# Antibody variants against a SpoVT-AbrB domain-containing protein

The target was a SpoVT-AbrB domain-containing protein from Bacillaceae.

Target sequence: MSSMVCETRTFNKSGTITLPYKWRQQFGLLPGRLAELIYRNNCLTIKQAVTESTHNKRYISEKGTVHIPKELRDEMGITHHSPYSIHINEKEKCFVIKTE

Starting antibody Fv, numbered sequentially along each chain: VH: QVQLVESGGGVVRPGRSLRLSCAASGFTFRKYEMNWVRQAPGKGLEWVAYIGSSGSTGYYRDSVKGRFTISRDDSKNTLYLQMNSLRTEDTAVYYCARGLGGADPDESPGGDEEVWGLGTTVTVSS VL: DIVMTQSPLSLSVTPGEPASISCRSSQSYDDEDADAFIDWYLQKPGHSPQLLIYLVSKRASGVPDRFSGSGSGTEYTLKISRVEAEDVGVYYCMQYIEDEFTFGQGTKLEIK

This is the structural model for those sequences.
Amino acid sequence: MSSMVCETRTFNKSGTITLPYKWRQQFGLLPGRLAELIYRNNCLTIKQAVTESTHNKRYISEKGTVHIPKELRDEMGITHHSPYSIHINEKEKCFVIKTE
Amino acid sequence: QVQLVESGGGVVRPGRSLRLSCAASGFTFRKYEMNWVRQAPGKGLEWVAYIGSSGSTGYYRDSVKGRFTISRDDSKNTLYLQMNSLRTEDTAVYYCARGLGGADPDESPGGDEEVWGLGTTVTVSS
Amino acid sequence: DIVMTQSPLSLSVTPGEPASISCRSSQSYDDEDADAFIDWYLQKPGHSPQLLIYLVSKRASGVPDRFSGSGSGTEYTLKISRVEAEDVGVYYCMQYIEDEFTFGQGTKLEIK
Repeated sequence: MSSMVCETRTFNKSGTITLPYKWRQQFGLLPGRLAELIYRNNCLTIKQAVTESTHNKRYISEKGTVHIPKELRDEMGITHHSPYSIHINEKEKCFVIKTE
Repeated sequence: QVQLVESGGGVVRPGRSLRLSCAASGFTFRKYEMNWVRQAPGKGLEWVAYIGSSGSTGYYRDSVKGRFTISRDDSKNTLYLQMNSLRTEDTAVYYCARGLGGADPDESPGGDEEVWGLGTTVTVSS
Repeated sequence: DIVMTQSPLSLSVTPGEPASISCRSSQSYDDEDADAFIDWYLQKPGHSPQLLIYLVSKRASGVPDRFSGSGSGTEYTLKISRVEAEDVGVYYCMQYIEDEFTFGQGTKLEIK
């Protein structure tokens, strides 16, 4: 239960991801707070920002939406309509975004 | 107290270069994304460039791509803007800013507030 | 490219009266299944800009509750319920989506 597919989607024109409500609430990814975004090993991790982090940080909107910085989108090689899947890791309290 | 202080502005002819510096104090500089924003005389605000906190790569408005380079030296708590091939339309006050689009007032009071410097003036004229 | 268009560009208000400033985006955020990232700034005469409102409607630390923000789609509004002398300056909206920060052209607020 440490990682499971939550849903599959396509990237939008705005370069944003809306996080599933149930899990973002459990992970502390609340509106008005900062999420940190970490791209490693072909996975984008989104989790609650921590004090010592030097990773990209973005506001979480009222709808639970997070903007993916251009530098990360370039690194990920994604464009409008690129498919992706949202996975959760309950132990690490994070979302893991995978492109297929 | 959190402060950003710009320097390096001046008067130059078109085609020349300037390097702006922004000295940061009162916070852990390496944690923050940083921006340059400019304001031409009598005009509005215009975003110029940003660099990420993990950051090796700058991102730029189209009109300055290829001419300007944003960089940072985390060991010196300093943000830079190298401006090459300057044009008269680059004439502006240049501000550095911390936390543009990313301030978080829910952490600690004053922790992740958006902060702007006082600006440094660049004049490009023939 | 997103363009942010403010109106009015200039506003003269009697102290104690309300003021309203609108900001129109050239693209709708709601129609793209995305939330809006709209901030409002005040630049007082002789000062650098300061954040008033972030994420459409959230007041920044220390901002009086007479300031409020709202909007959806292509239209966003900053309201001041009772204008005071200290509110003089230029107000900017800014969007933060599609890889750039884009400011509106500004609205100058003066006391009548």

All structures and outcomes reported here were computed rather than measured, and remain plausible but untested predictions.

## Light-chain CDR3 and target S14

The first step, light-chain I97Y, was predicted to destabilize the complex relative to the starting design. Isoleucine had rested against S14 in a target loop. The tyrosine variant could not be placed reliably on the target, so there were no new contacts to explain the loss.

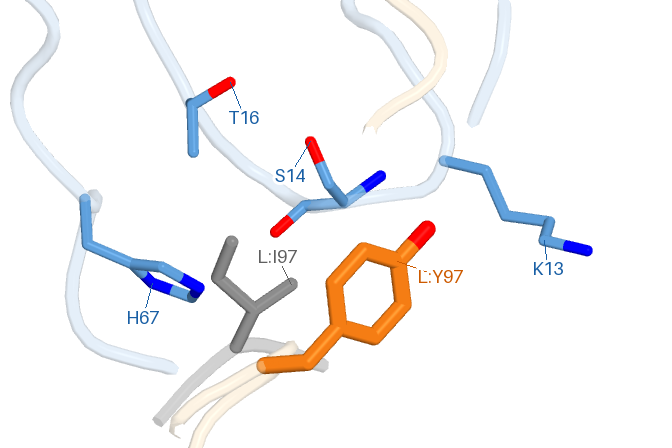
Light-chain I97Y is shown with target K13, S14, T16 and H67, with the old side chain gray, the new one orange and target residues blue. These views use one predicted model apiece and draw its polar contacts as dashes; the text counts only contacts that most of the models share.

Light-chain I97L also underperformed in silico, and the starting design remained the parent. Again, no dependable model of the complex emerged. Because leucine matches isoleucine in size and hydrophobicity, the site beside target S14 may have favored isoleucine's branching pattern.

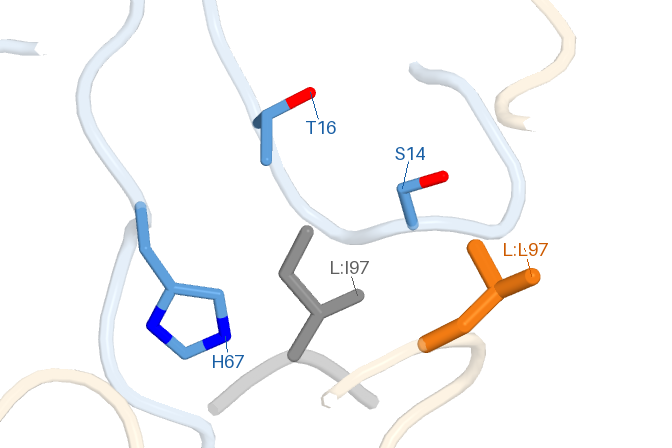
Light-chain I97L is shown with target S14, T16 and H67.

## The heavy chain and the target T54–N56 loop

Heavy-chain S53I produced a far better predicted binder, which became the parent. In CDR2, serine had hydrogen-bonded to the backbone of target T54. Isoleucine instead lay against target H55 and N56, while its backbone bonded to target E71. Heavy-chain K31 also gained contact with target T54, although light-chain L55 lost target S61. Covering the loop with a larger side chain was probably worth more than the serine's hydrogen bond.

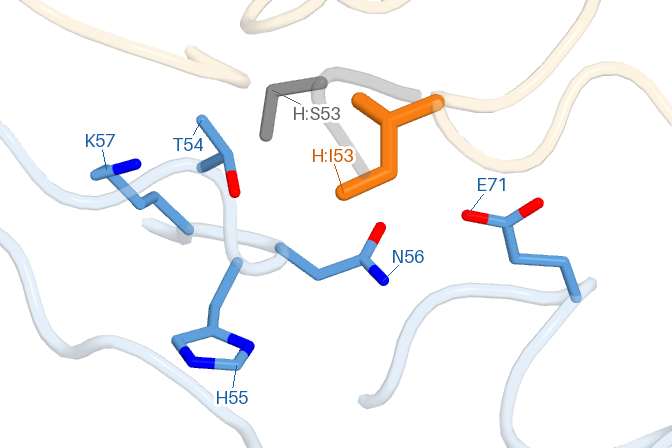
Heavy-chain S53I is shown with target T54, H55, N56, K57 and E71.

Heavy-chain R30K was predicted to be harmless but offered no gain and was not kept. Both basic side chains only grazed target T54, suggesting a peripheral role for this CDR1 position.

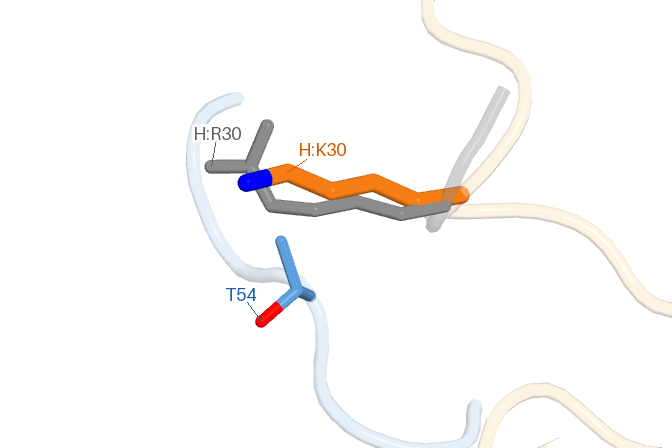
Heavy-chain R30K is shown with target T54.

## The CDR3 loops and light-chain CDR1

Pairing heavy-chain P105F with light-chain Y29Q left predicted binding about level, and the parent was retained. In heavy-chain CDR3, phenylalanine brushed target L34 and K57, whereas proline had made no lasting contact. In light-chain CDR1, glutamine gave up the tyrosine's packing against target S14. Heavy-chain Y59 also lost its packing against target E71. The mutations may each have been neutral, or their effects may have cancelled.

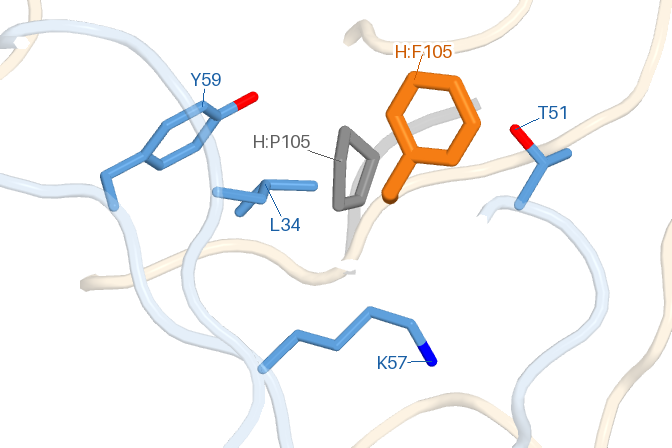
Heavy-chain P105F is shown with target L34, T51, K57 and Y59.

Light-chain D99W was expected to hurt badly and was discarded. This CDR3 aspartate had met a basic patch on a target helix, touching K70 and forming a salt bridge with R73. Tryptophan spread across target P69, K70 and R73 but could not pair with their positive charge. Light-chain L55 regained target S61, while heavy-chain I53 and Y59 lost their packing against target H55 and E71, respectively. Extra surface apparently could not make up for the missing salt bridge and disturbed packing.

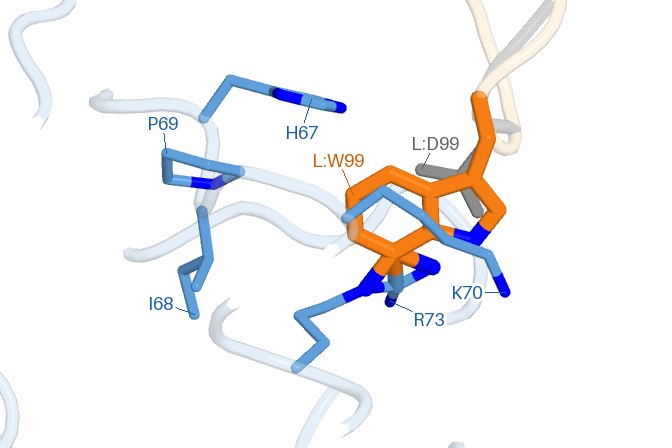
Light-chain D99W is shown with target H67, I68, P69, K70 and R73.

The charge reversal light-chain D35K gave a poorer predicted binder and was also dropped. From CDR1, aspartate had hydrogen-bonded to target S61 and the backbone of target E62 and K63. Lysine found no stable partner. Light-chain D33 picked up target T65, but heavy-chain Y59 no longer packed against target E71. The lost bonds, a positive charge near target K63, or both could have been responsible.

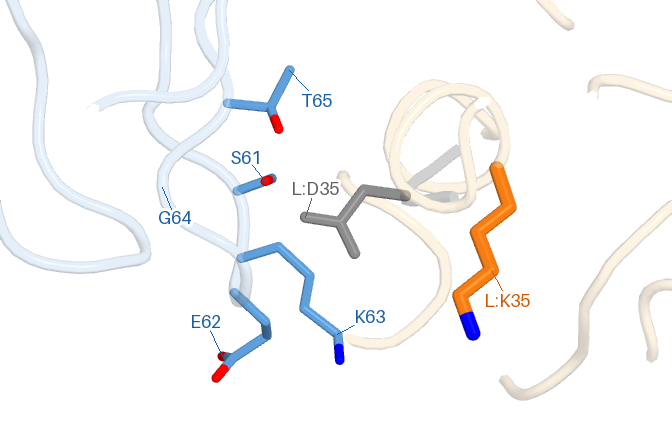
Light-chain D35K is shown with target S61, E62, K63, G64 and T65.

## Heavy-chain CDR2 and the target helix

Heavy-chain G52Y was predicted to destabilize the complex severely. Glycine had made only glancing contact with target E71. Tyrosine pressed against target P69 and E71 and bonded to the backbone of target K70, but the antibody shifted. Heavy-chain K31 lost target T54, and heavy-chain I53 lost target H55 and N56. The ring seemed to fit only at the expense of the neighboring loop contacts.

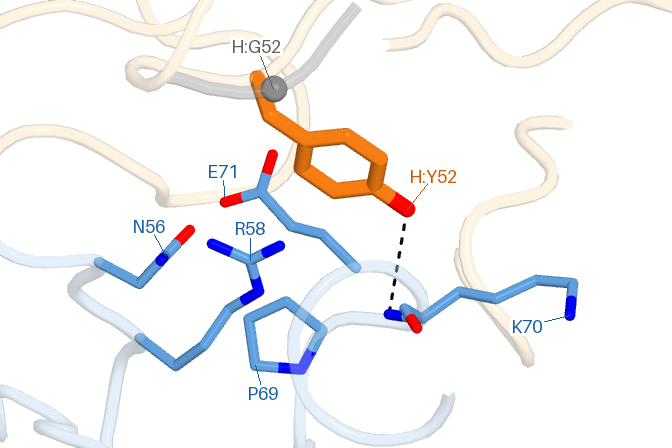
Heavy-chain G52Y is shown with target N56, R58, P69, K70 and E71.

Heavy-chain G52K likewise underperformed by a wide margin in silico. It yielded no trustworthy binding geometry, so its contacts could not be interpreted. The results for both a rigid ring and a flexible chain suggested little room beside target E71, and glycine was retained.

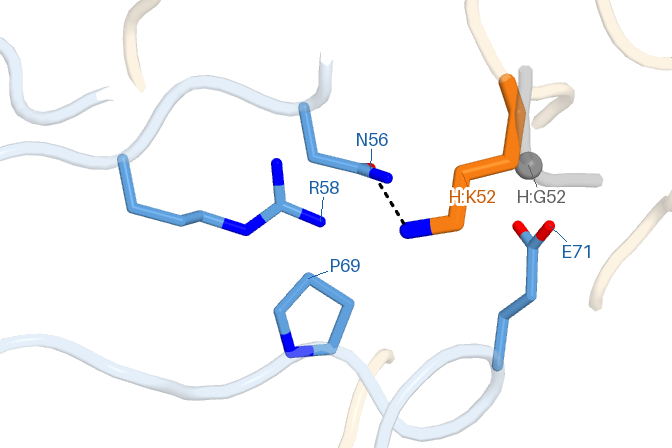
Heavy-chain G52K is shown with target N56, R58, P69 and E71.

Together, heavy-chain S54P and light-chain D33T were predicted to be very harmful, and neither was kept. Heavy-chain S54 had bonded to target E71 through both backbone and side chain, while light-chain D33 had only skimmed target T18 and T65. Proline lacks both of serine's hydrogen-bond donors, which offered a possible explanation. However, the variant's placement was uncertain, and neither mutation was tested alone.

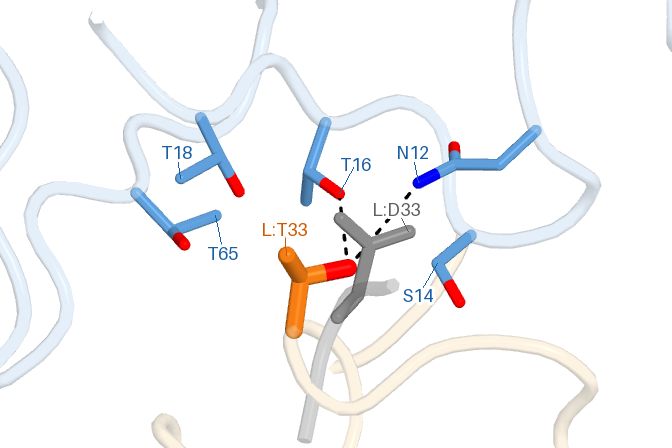
Light-chain D33T is shown with target N12, S14, T16, T18 and T65.

## The target surface from Y59 to H67

The variant combining light-chain D35L and K58R outperformed the parent in silico and replaced it. Leucine gave up the aspartate's contacts with target S61, E62 and K63. In CDR2, arginine preserved the lysine's salt bridge to target E62 and contact with target G32, and added packing and a backbone hydrogen bond at target P31.

Nearby, light-chain D31 bonded to target T16, while light-chain E32 formed a salt bridge with target K63 and light-chain D33 settled against that lysine. These gains may have outweighed the lost aspartate contacts, although neither mutation could be credited separately.

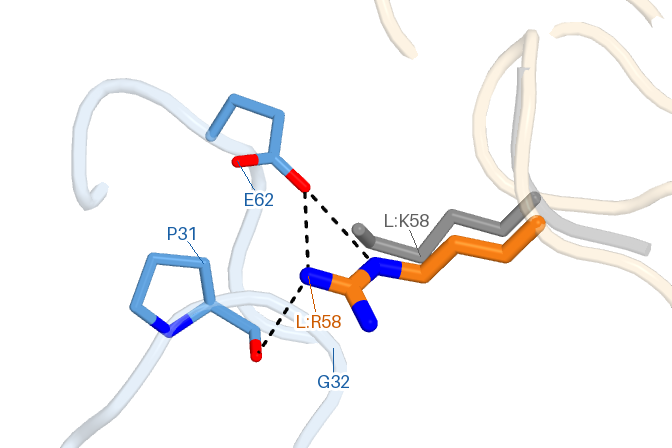
Light-chain K58R is shown with target P31, G32 and E62.

Light-chain Y96F was expected neither to help nor to hurt, and was not carried forward. Without its hydroxyl, this CDR3 ring packed against target H67, which tyrosine had scarcely reached. Light-chain L55 recovered target S61, but light-chain E32 lost its salt bridge to target K63, perhaps evening the balance.

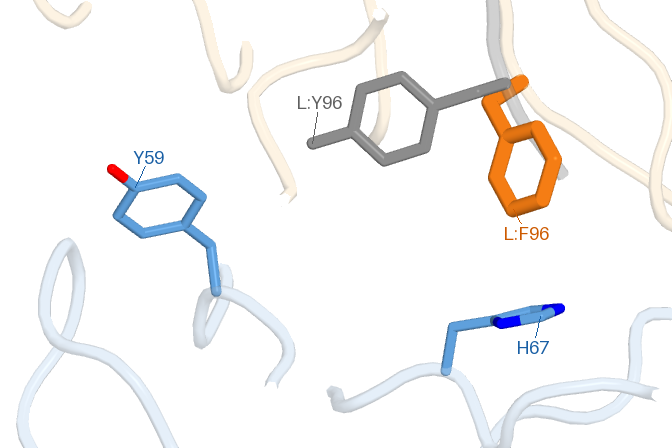
Light-chain Y96F is shown with target Y59 and H67.

Heavy-chain E113R was predicted to stabilize the complex, and this variant became the parent. The CDR3 glutamate had made no persistent contact, whereas arginine lay against Y59 on a target strand. Arginine's flat, positively charged end suits an aromatic ring, and this contact plausibly outweighed the loss of the backbone bond from heavy-chain S54 to target E71.

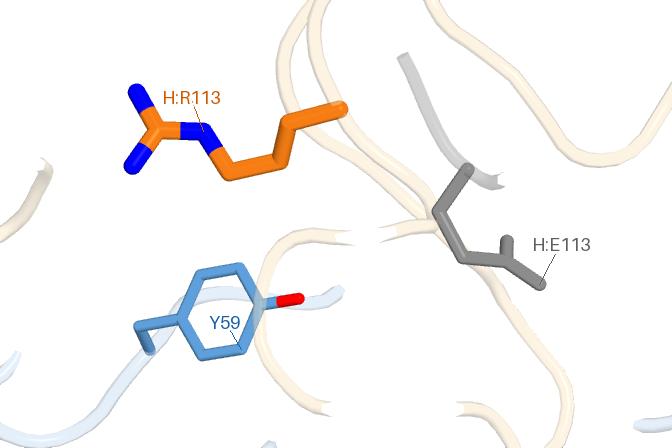
Heavy-chain E113R is shown with target Y59, with the old antibody superimposed on the new pose.

## Heavy-chain position 53

The reversion heavy-chain I53S made a far poorer predicted binder and was rejected. Serine recovered its bond to the backbone of target T54 but surrendered the packing against target H55 and N56. Heavy-chain P105 also lost target T51, and heavy-chain G110 lost its backbone bond to target Y59. This step reinforced the inference that a small side chain covered the loop poorly.

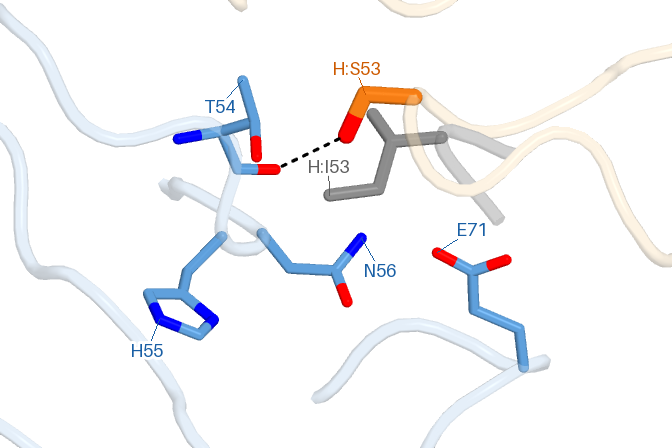
Heavy-chain I53S is shown with target T54, H55, N56 and E71.

Heavy-chain I53K roughly matched the parent in silico and did not replace it. Lysine kept the packing against target N56, hydrogen-bonded to the backbone of target T54 and H55, and bonded to target E71 through its own backbone. Heavy-chain D104 gained bonds to the backbone of target K57, heavy-chain P105 traded target T51 for L34, and heavy-chain G110 lost its bond to target Y59. The position therefore seemed to require enough reach to meet target N56, rather than a strictly hydrophobic residue.

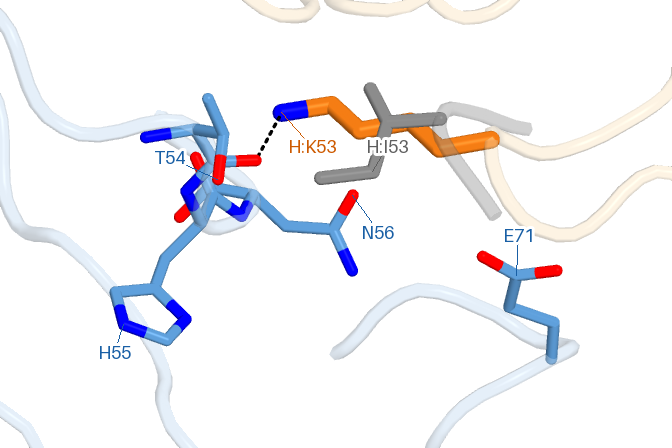
Heavy-chain I53K is shown with target T54, H55, N56 and E71.

## The interface as a whole

The best design carried heavy-chain S53I and E113R with light-chain D35L and K58R. It was a far better predicted binder than the starting antibody, and its interface was modelled with confidence.

Best design: VH: QVQLVESGGGVVRPGRSLRLSCAASGFTFRKYEMNWVRQAPGKGLEWVAYIGISGSTGYYRDSVKGRFTISRDDSKNTLYLQMNSLRTEDTAVYYCARGLGGADPDESPGGDREVWGLGTTVTVSS VL: DIVMTQSPLSLSVTPGEPASISCRSSQSYDDEDALAFIDWYLQKPGHSPQLLIYLVSRRASGVPDRFSGSGSGTEYTLKISRVEAEDVGVYYCMQYIEDEFTFGQGTKLEIK

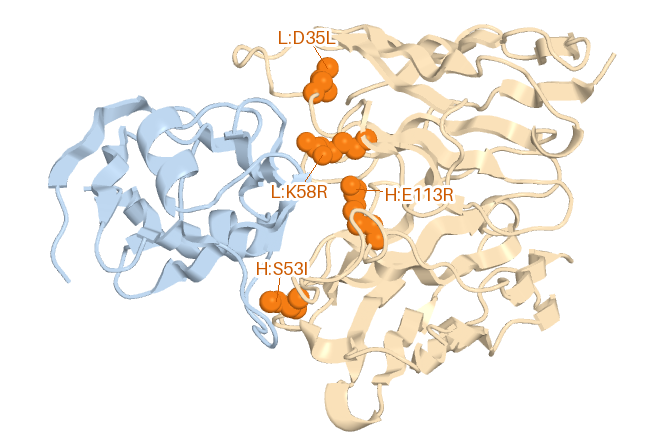
The whole final complex is shown with the target pale blue, the antibody pale orange and side chains that differ from the start as orange spheres.

On the heavy chain, the predictions favored isoleucine or lysine at position 53 against target N56, glycine at 52, and arginine at 113 against target Y59. The best model also paired heavy-chain E33 with target R58, and placed hydrogen bonds from heavy-chain S54 and Y59 to target E71 and D74, respectively.

On the light chain, they favored isoleucine at 97 beside target S14 and H67, aspartate at 99 opposite target R73, and arginine at 58 near target P31 and E62, in combination with leucine at 35. Light-chain F37, Y54 and L55 supplied aromatic and aliphatic packing on the target strands, although they were never varied.

The predictions disfavored serine at heavy-chain 53, bulky residues at heavy-chain 52, leucine or tyrosine at light-chain 97, tryptophan at light-chain 99, lysine at light-chain 35, and the pairing of heavy-chain S54P with light-chain D33T.